# Mutations in a nanobody designed against Streptomyces WhiB

A glutamate on the face of a helix, approached by both CDR1 and CDR3 of the starting nanobody, distinguished the site on WhiB, a transcriptional regulator from Streptomyces. All structures and binding effects described here were computed, and none was measured.

Target sequence: MENWRMHAACREEDPDLFFPIGSTGPALVQTEEAKAVCRTCPVQAACLEWALENGQDSGVWGGLSENERRALKRRNRRRAEARGGGAA

Starting nanobody: QVQLVESGGGLVQAGGTLKLSCAASGSTSSIYRMAWYRQAPGKQRELVASIRYDGRTYYADSVKGRFTISKDNAENTLYLRMNSLKPEDTAVYYCKASVYTGGRVYFYWGQGTQVTVSS

A model of the two together, with the target as the first chain:
């Protein structure tokens, strides 16, 4: 059913790479390294969509950090509200 | 820019020992992590071991206890000491450097060195 995981580039990497601890220094670099792996992944978009739909709170998924996914959710909500409330 | 050159590959009998080297040159001060990957014919490239700038290491389960990764920071040279070699370790071994610059990570790869383990 969710076969995109079988093709993910991260399966061949250190699994801890995608779950940096902390928000400064080495954790920021680790986050960027995980993103670099995700940019090579053939199923990046499916991974991101799954993470957004399933509320993954931590880790790098689909090339985005936790904070970036939160920001994306907020932007999508505002766009939906603006479209629904737009003047004719 | 970082250039990586592997050496030390060859033919060895099962149970033997081999030491691979990867010399890094260029803008090496920005290297955050170095790693060994391997690729056997018809298989996907896989991580073997890695070492972070602070010495933290990772090993794939298939090589734990047999392989040791290390780095000489003065010489900017990565090593992989491979003990108790098995025919399934036969592959091209690649050196990879993860470079952090400009807020992003970039990967650099060597050309690879062949390791062949005969039974």
């Amino acid at each position: 059913m969710e076969n995109w995981r079988m093709h993910a580039a991260c399966r061949e990497e250190d699994p801890d790479l995608f779950f940096p601890i902390g928000s400064t220094g080495p954790a920021l670099v680790q986050t960027e390294e995980a993103k670099a792996v995700c940019r090579t992944c053939p199923v990046q978009a499916a991974c991101l969509e799954w993470a957004l739909e399933n509320g993954q709170d931590s880790g790098v998924w689909g090339g985005l950090s936790e904070n970036e996914r939160r920001a994306l959710k907020r932007r999508n909500r505002r766009r939906a509200e603006a479209r629904g409330g737009g003047a004719a | 820019q970082v250039q990586l050159v592997e050496s030390g590959g060859g033919l060895v009998q099962a149970g033997g020992t081999l030491k691979l080297s990867c010399a890094a040159s260029g803008s090496t001060s920005s290297i955050y992590r170095m790693a060994w990957y391997r690729q056997a014919p018809g298989k996907q490239r896989e991580l073997v071991a890695s070492i972070r700038y602070d010495g933290r290491t990772y090993y794939a389960d298939s090589v734990k206890g047999r392989f040791t990764i290390s780095k000489d920071n003065a010489e900017n040279t990565l090593y992989l000491r491979m003990n108790s070699l098995k025919p399934e370790d036969t592959a091209v071994y690649y050196c990879k450097a993860s470079v952090y610059t400009g807020g992003r990570v970039y990967f650099y790869w060597g050309q690879g060195t062949q390791v062949t383990v005969s039974s």

Residues were numbered sequentially along each chain, without an antibody numbering scheme. The central glutamate, target Glu33, lay among Val29, Glu32, Ala36 and Val37, while the nanobody's framework and CDR2 met an acidic stretch around target Glu13 and Asp14. Each trial was built on and compared with the best design so far, termed the incumbent.

## CDR3 and CDR2 contacts

When Y100F was introduced in trial 1, the modelled complex was about as tight as before, and the starting design was kept. In CDR3, Phe100 rested against target Val29 and Glu32 just as Tyr100 had, suggesting that the hydroxyl contributed little.

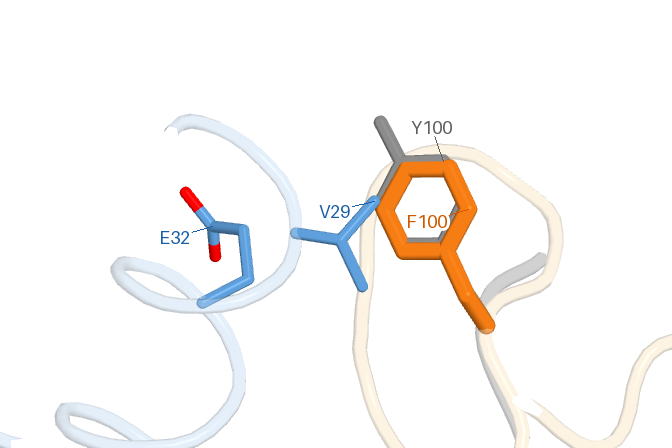
Y100F beside target Val29 and Glu32, with the old side chain in gray, the new one in orange and target residues in blue. Only one of the repeated predictions is pictured each time, with dashes for its possible hydrogen bonds; the text goes by what most predictions agree on, which may be fewer bonds.

The F107I substitution in trial 2 reduced predicted affinity and was discarded. Phe107 of CDR3 had covered target Glu33, Ala36 and Val37, but the variant could not be placed reliably on the target. Isoleucine is also hydrophobic, so its branching next to the backbone may have been the difficulty.

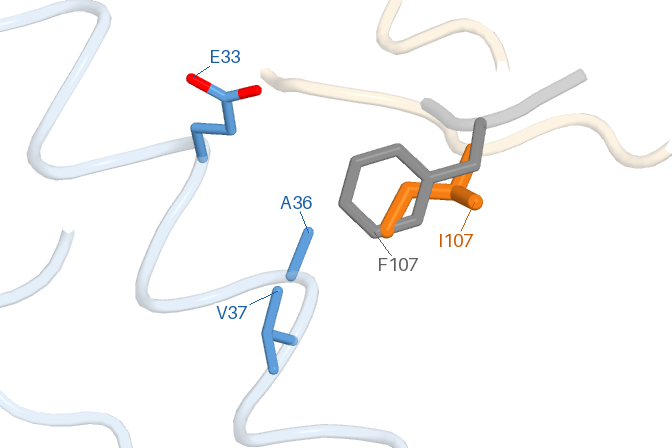
F107I with target Glu33, Ala36 and Val37.

Computationally, the binder carrying Y58H in trial 3 bound comparably to the incumbent, which was retained. Tyr58 of CDR2 had lain against target Asp14 and Pro15. Histidine stayed against Asp14 and formed a hydrogen bond to it but lost Pro15, apparently an even exchange.

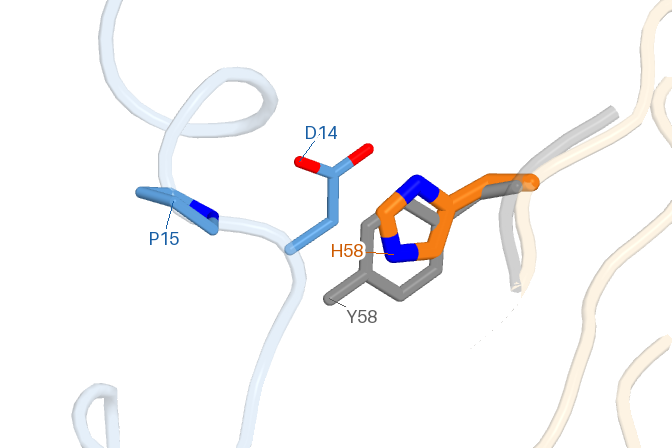
Y58H with target Asp14 and Pro15.

In trial 4, S98R/Y100I appeared to impair predicted binding severely and was dropped. Binder Ser98 had formed a hydrogen bond to target Glu33, and Tyr100 had contacted target Val29 and Glu32. The variant had no dependable binding geometry, and the loss could not be assigned to either mutation.

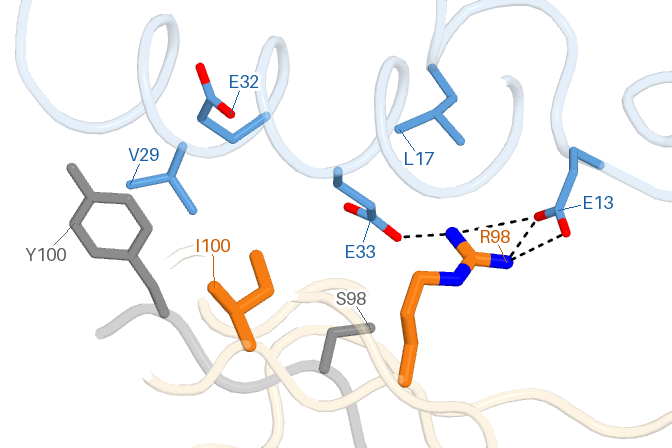
S98R/Y100I with target Glu13, Leu17, Val29, Glu32 and Glu33.

In our computational screen, Y100M in trial 5 was predicted to weaken binding and was not kept. Binder Met100 still reached target Val29 but no longer touched Glu32. The slender, flexible side chain may have covered this surface less well than the ring it replaced.

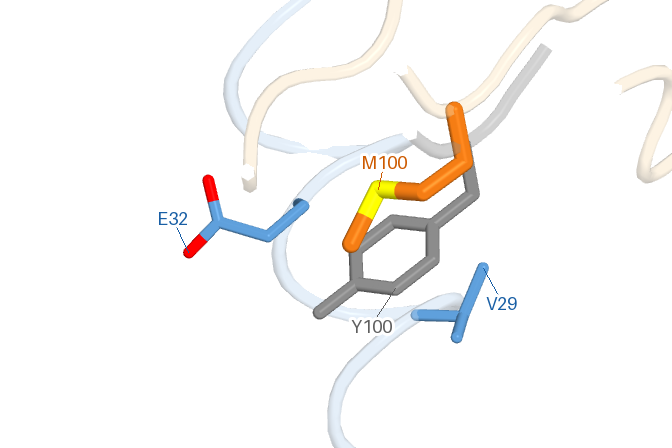
Y100M with target Val29 and Glu32.

## Around target Val29, Ala36 and Val37

When Y32H/F107L was introduced in trial 6, the modelled complex was tighter, and this variant became the incumbent. In CDR1, His32 kept the contact that tyrosine had made with target Val29, while binder Leu107 kept target Ala36 and Val37. Both smaller side chains withdrew from target Glu33.

Elsewhere, binder Ser98 settled against Glu33, and binder Lys96 gained a salt bridge to target Glu13. Reduced bulk may have let the nanobody seat more closely, although neither mutation was tested alone.

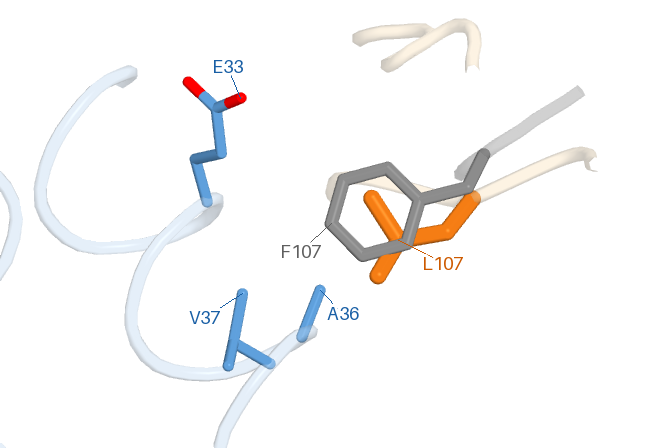
F107L with target Glu33, Ala36 and Val37.

The H32R/R33K substitutions in trial 7 sharply reduced predicted affinity and were rejected. Binder His32 had touched target Val29, and binder Arg33 had formed a salt bridge with target Glu33. The variant yielded no trustworthy arrangement on the target. Extra positive charge was thus no guarantee of success at this acidic site, though the separate effects of the mutations were unresolved.

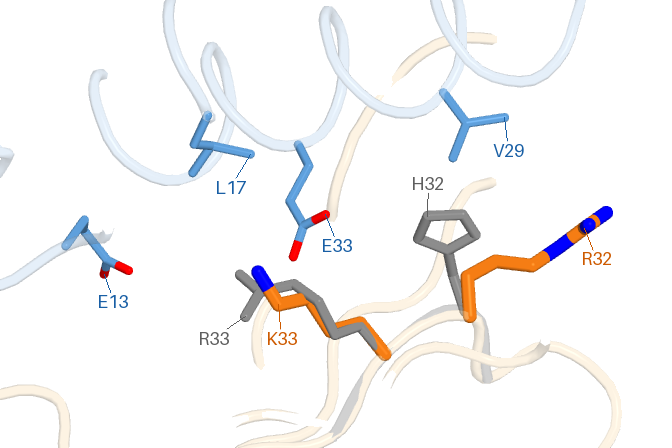
H32R/R33K laid onto the incumbent's pose, with target Glu13, Leu17, Val29 and Glu33.

Computationally, the binder carrying Y53F in trial 8 bound much like the incumbent and did not replace it. Neither tyrosine nor phenylalanine at this CDR2 position made lasting contact with WhiB, which probably explained why the hydroxyl was dispensable.

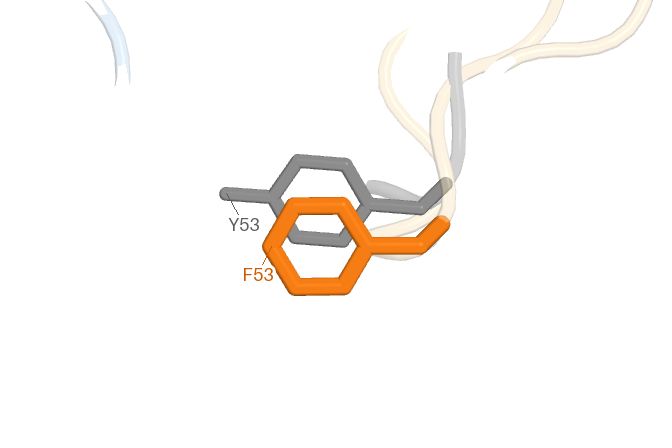
Y53F, with no target residue near enough to be drawn.

In trial 9, Y100L appeared to have little effect on predicted binding and was not adopted. In this incumbent, binder Tyr100 contacted only target Val29, and leucine did the same. Binder His32 gained contact with target Glu33, while Ser98 lost both its hydrogen bond and its packing there. An aromatic ring therefore seemed unnecessary at position 100, although the contacts did not fully explain why leucine was tolerated here and methionine earlier was not.

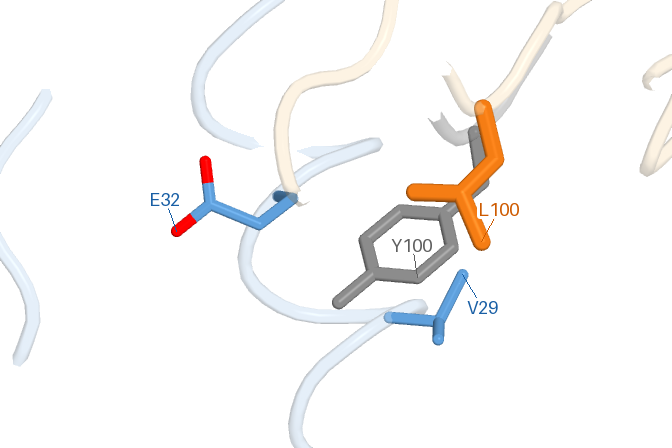
Y100L with target Val29 and Glu32.

In our computational screen, L107Y in trial 10 was predicted to weaken binding greatly and was discarded. Binder Leu107 had fitted against target Ala36 and Val37, whereas the tyrosine variant found no reliable placement. Since phenylalanine had been accommodated in the starting design, the added length and polarity of the hydroxyl may have suited this nonpolar patch poorly.

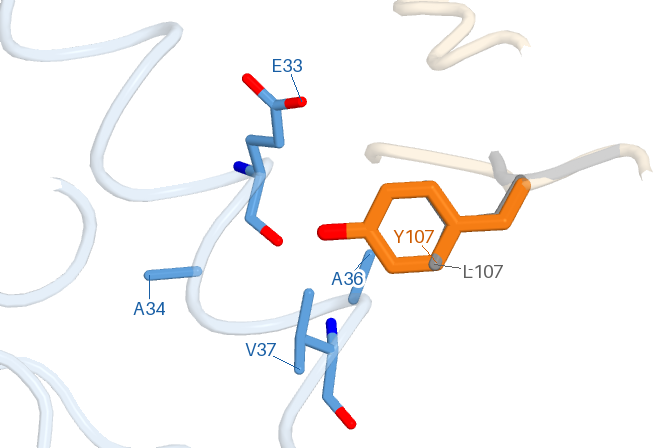
L107Y laid onto the incumbent's pose, with target Glu33, Ala34, Ala36 and Val37.

## The target's charged residues and their neighbors

When R33I/Y58I was introduced in trial 11, the modelled complex was far weaker, and the incumbent stood. The mutations removed binder Arg33, the salt-bridge partner of target Glu33, and binder Tyr58, which lay against target Asp14. No convincing complex emerged. Isoleucine offers nothing to pair with a carboxylate, but the contribution of each change remained unknown.

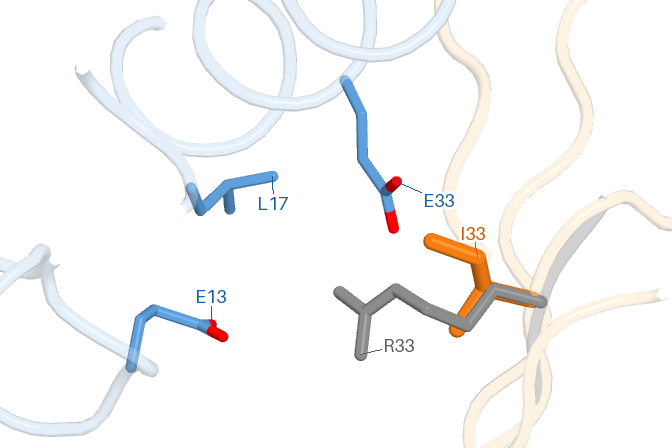
R33I laid onto the incumbent's pose, with target Glu13, Leu17 and Glu33.

The V105N substitution in trial 12 reduced predicted affinity drastically and was dropped. Val105 of CDR3 had nestled among target Glu32, Glu33 and Ala36, with its backbone hydrogen-bonded to target Arg39. The variant's position on WhiB was uncertain. Valine probably fitted against the alanine and the nonpolar stems of the glutamates, where a polar amide would be costly to bury.

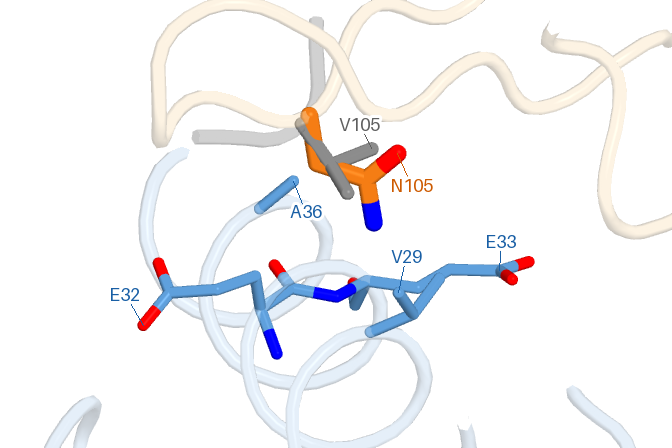
V105N with target Val29, Glu32, Glu33 and Ala36.

Computationally, the binder carrying R104W in trial 13 bound less favorably than the incumbent and was rejected. Binder Arg104 had lain against target Arg39 despite their like charges. Tryptophan kept that contact and removed the apparent repulsion, so the local contacts did not explain the loss. The arginine's charge may have helped against a site that was acidic overall.

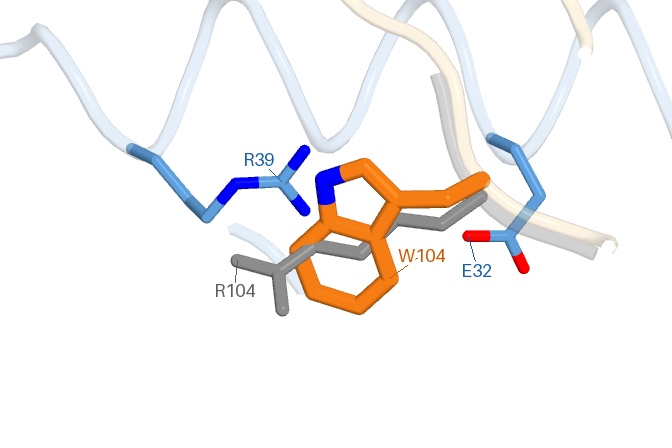
R104W with target Glu32 and Arg39.

In trial 14, S98E appeared to impair predicted binding severely and was not kept. Binder Ser98 had touched target Glu33 and formed a hydrogen bond to it, but the variant could not be positioned with any certainty. Repulsion between the new carboxylate and Glu33 was the likely cause.

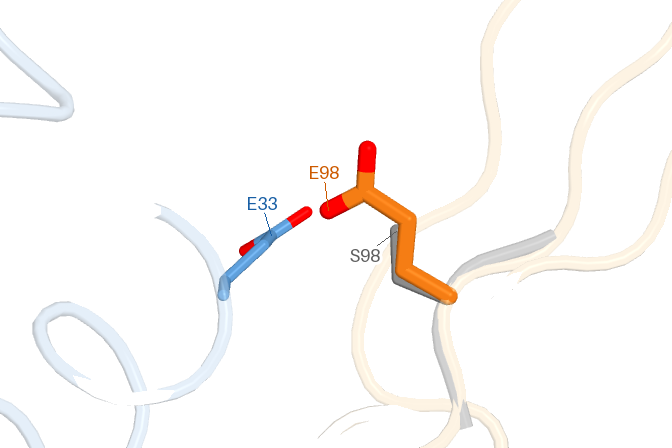
S98E laid onto the incumbent's pose, with target Glu33.

In our computational screen, Y58R in trial 15 was predicted to strengthen binding, and the variant became the incumbent. Binder Tyr58 had merely rested against target Asp14, whereas arginine formed salt bridges with Asp14 and Asp16. Its reach and positive charge plausibly complemented these aspartates better than tyrosine or the shorter, mostly neutral histidine.

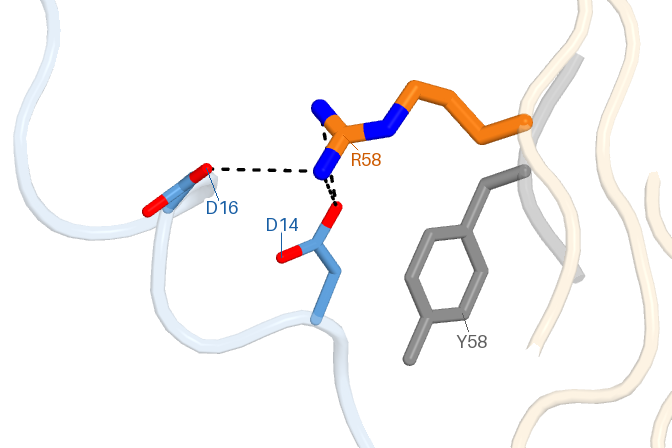
Y58R with target Asp14 and Asp16.

When S98F was introduced in trial 16, the modelled complex was tighter, and the mutation was carried forward alongside Y58R. Binder Phe98 gave up the serine's hydrogen bond to target Glu33 but remained against that residue. The larger nonpolar surface may have filled the interface better, without the charge that glutamate had brought, while binder Arg33 still paired with the Glu33 carboxylate.

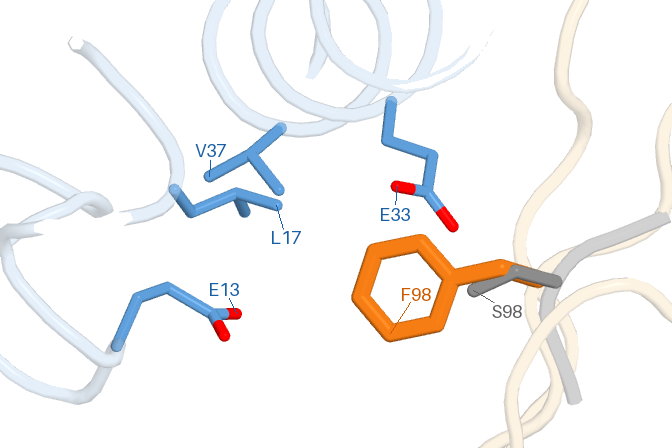
S98F with target Glu13, Leu17, Glu33 and Val37.

## CDR1 and target Glu33

The H32S substitution in trial 17 was essentially neutral with respect to predicted affinity, so histidine was retained. Binder Ser32 exchanged contact with target Val29 for a hydrogen bond to target Glu33. Binder Arg33, Phe98 and Tyr100 also gained packing against target Glu33, Leu17 and Glu32, respectively. These adjustments may have offset the loss of the ring.

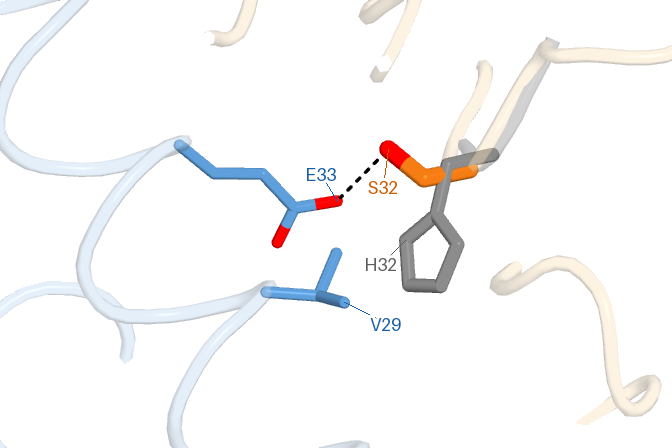
H32S with target Val29 and Glu33.

Computationally, the binder carrying R33K in trial 18 bound unfavorably compared with the incumbent and was discarded. Binder Lys33 preserved the salt bridge to target Glu33, so the contacts alone did not account for the result. Arginine's flat guanidinium group can engage both oxygens of a carboxylate and may have provided better geometry.

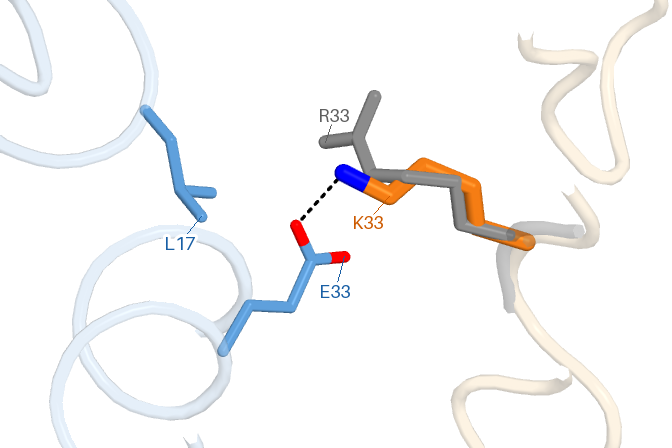
R33K with target Leu17 and Glu33.

## The complete interface

The best design carried Y32H/Y58R/S98F/F107L. It was predicted to bind far better than the starting nanobody, although its modelled interface was only moderately certain.

Final nanobody: QVQLVESGGGLVQAGGTLKLSCAASGSTSSIHRMAWYRQAPGKQRELVASIRYDGRTRYADSVKGRFTISKDNAENTLYLRMNSLKPEDTAVYYCKAFVYTGGRVYLYWGQGTQVTVSS

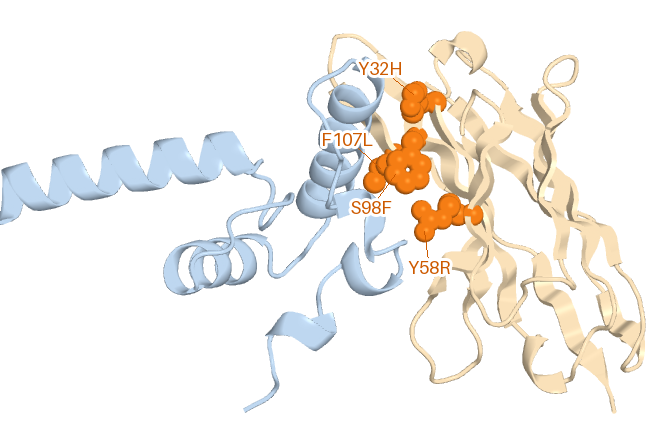
The whole final complex, with the target in pale blue, the binder in pale orange and side chains that differ from the start as orange spheres.

The predictions favored a binder that met WhiB's carboxylates with well-placed positive charges. Arginine was preferred at binder position 33, opposite target Glu33, and at position 58, opposite target Asp14 and Asp16. Binder Lys96 and Tyr37 engaged target Glu13, and framework residues Gln44, Arg45 and Leu47 extended the interface across target Arg11, Glu12 and Asp14, although none of these binder positions was varied.

Along the target helix, the predictions favored nonpolar side chains of suitable shape: binder Phe98 against Glu33, Val105 among Glu32, Glu33 and Ala36, and Leu107, introduced together with His32, against Ala36 and Val37. Near target Val29 there was more latitude, with tyrosine, phenylalanine or leucine accepted at binder position 100 and histidine or serine at position 32.

The computed results argued against an acidic residue at binder position 98, a polar amide at 105, isoleucine or tyrosine at 107, and methionine at 100. They also disfavored lysine in place of binder Arg33 and tryptophan in place of binder Arg104, even though the first preserved a salt bridge and the second removed an apparent charge conflict.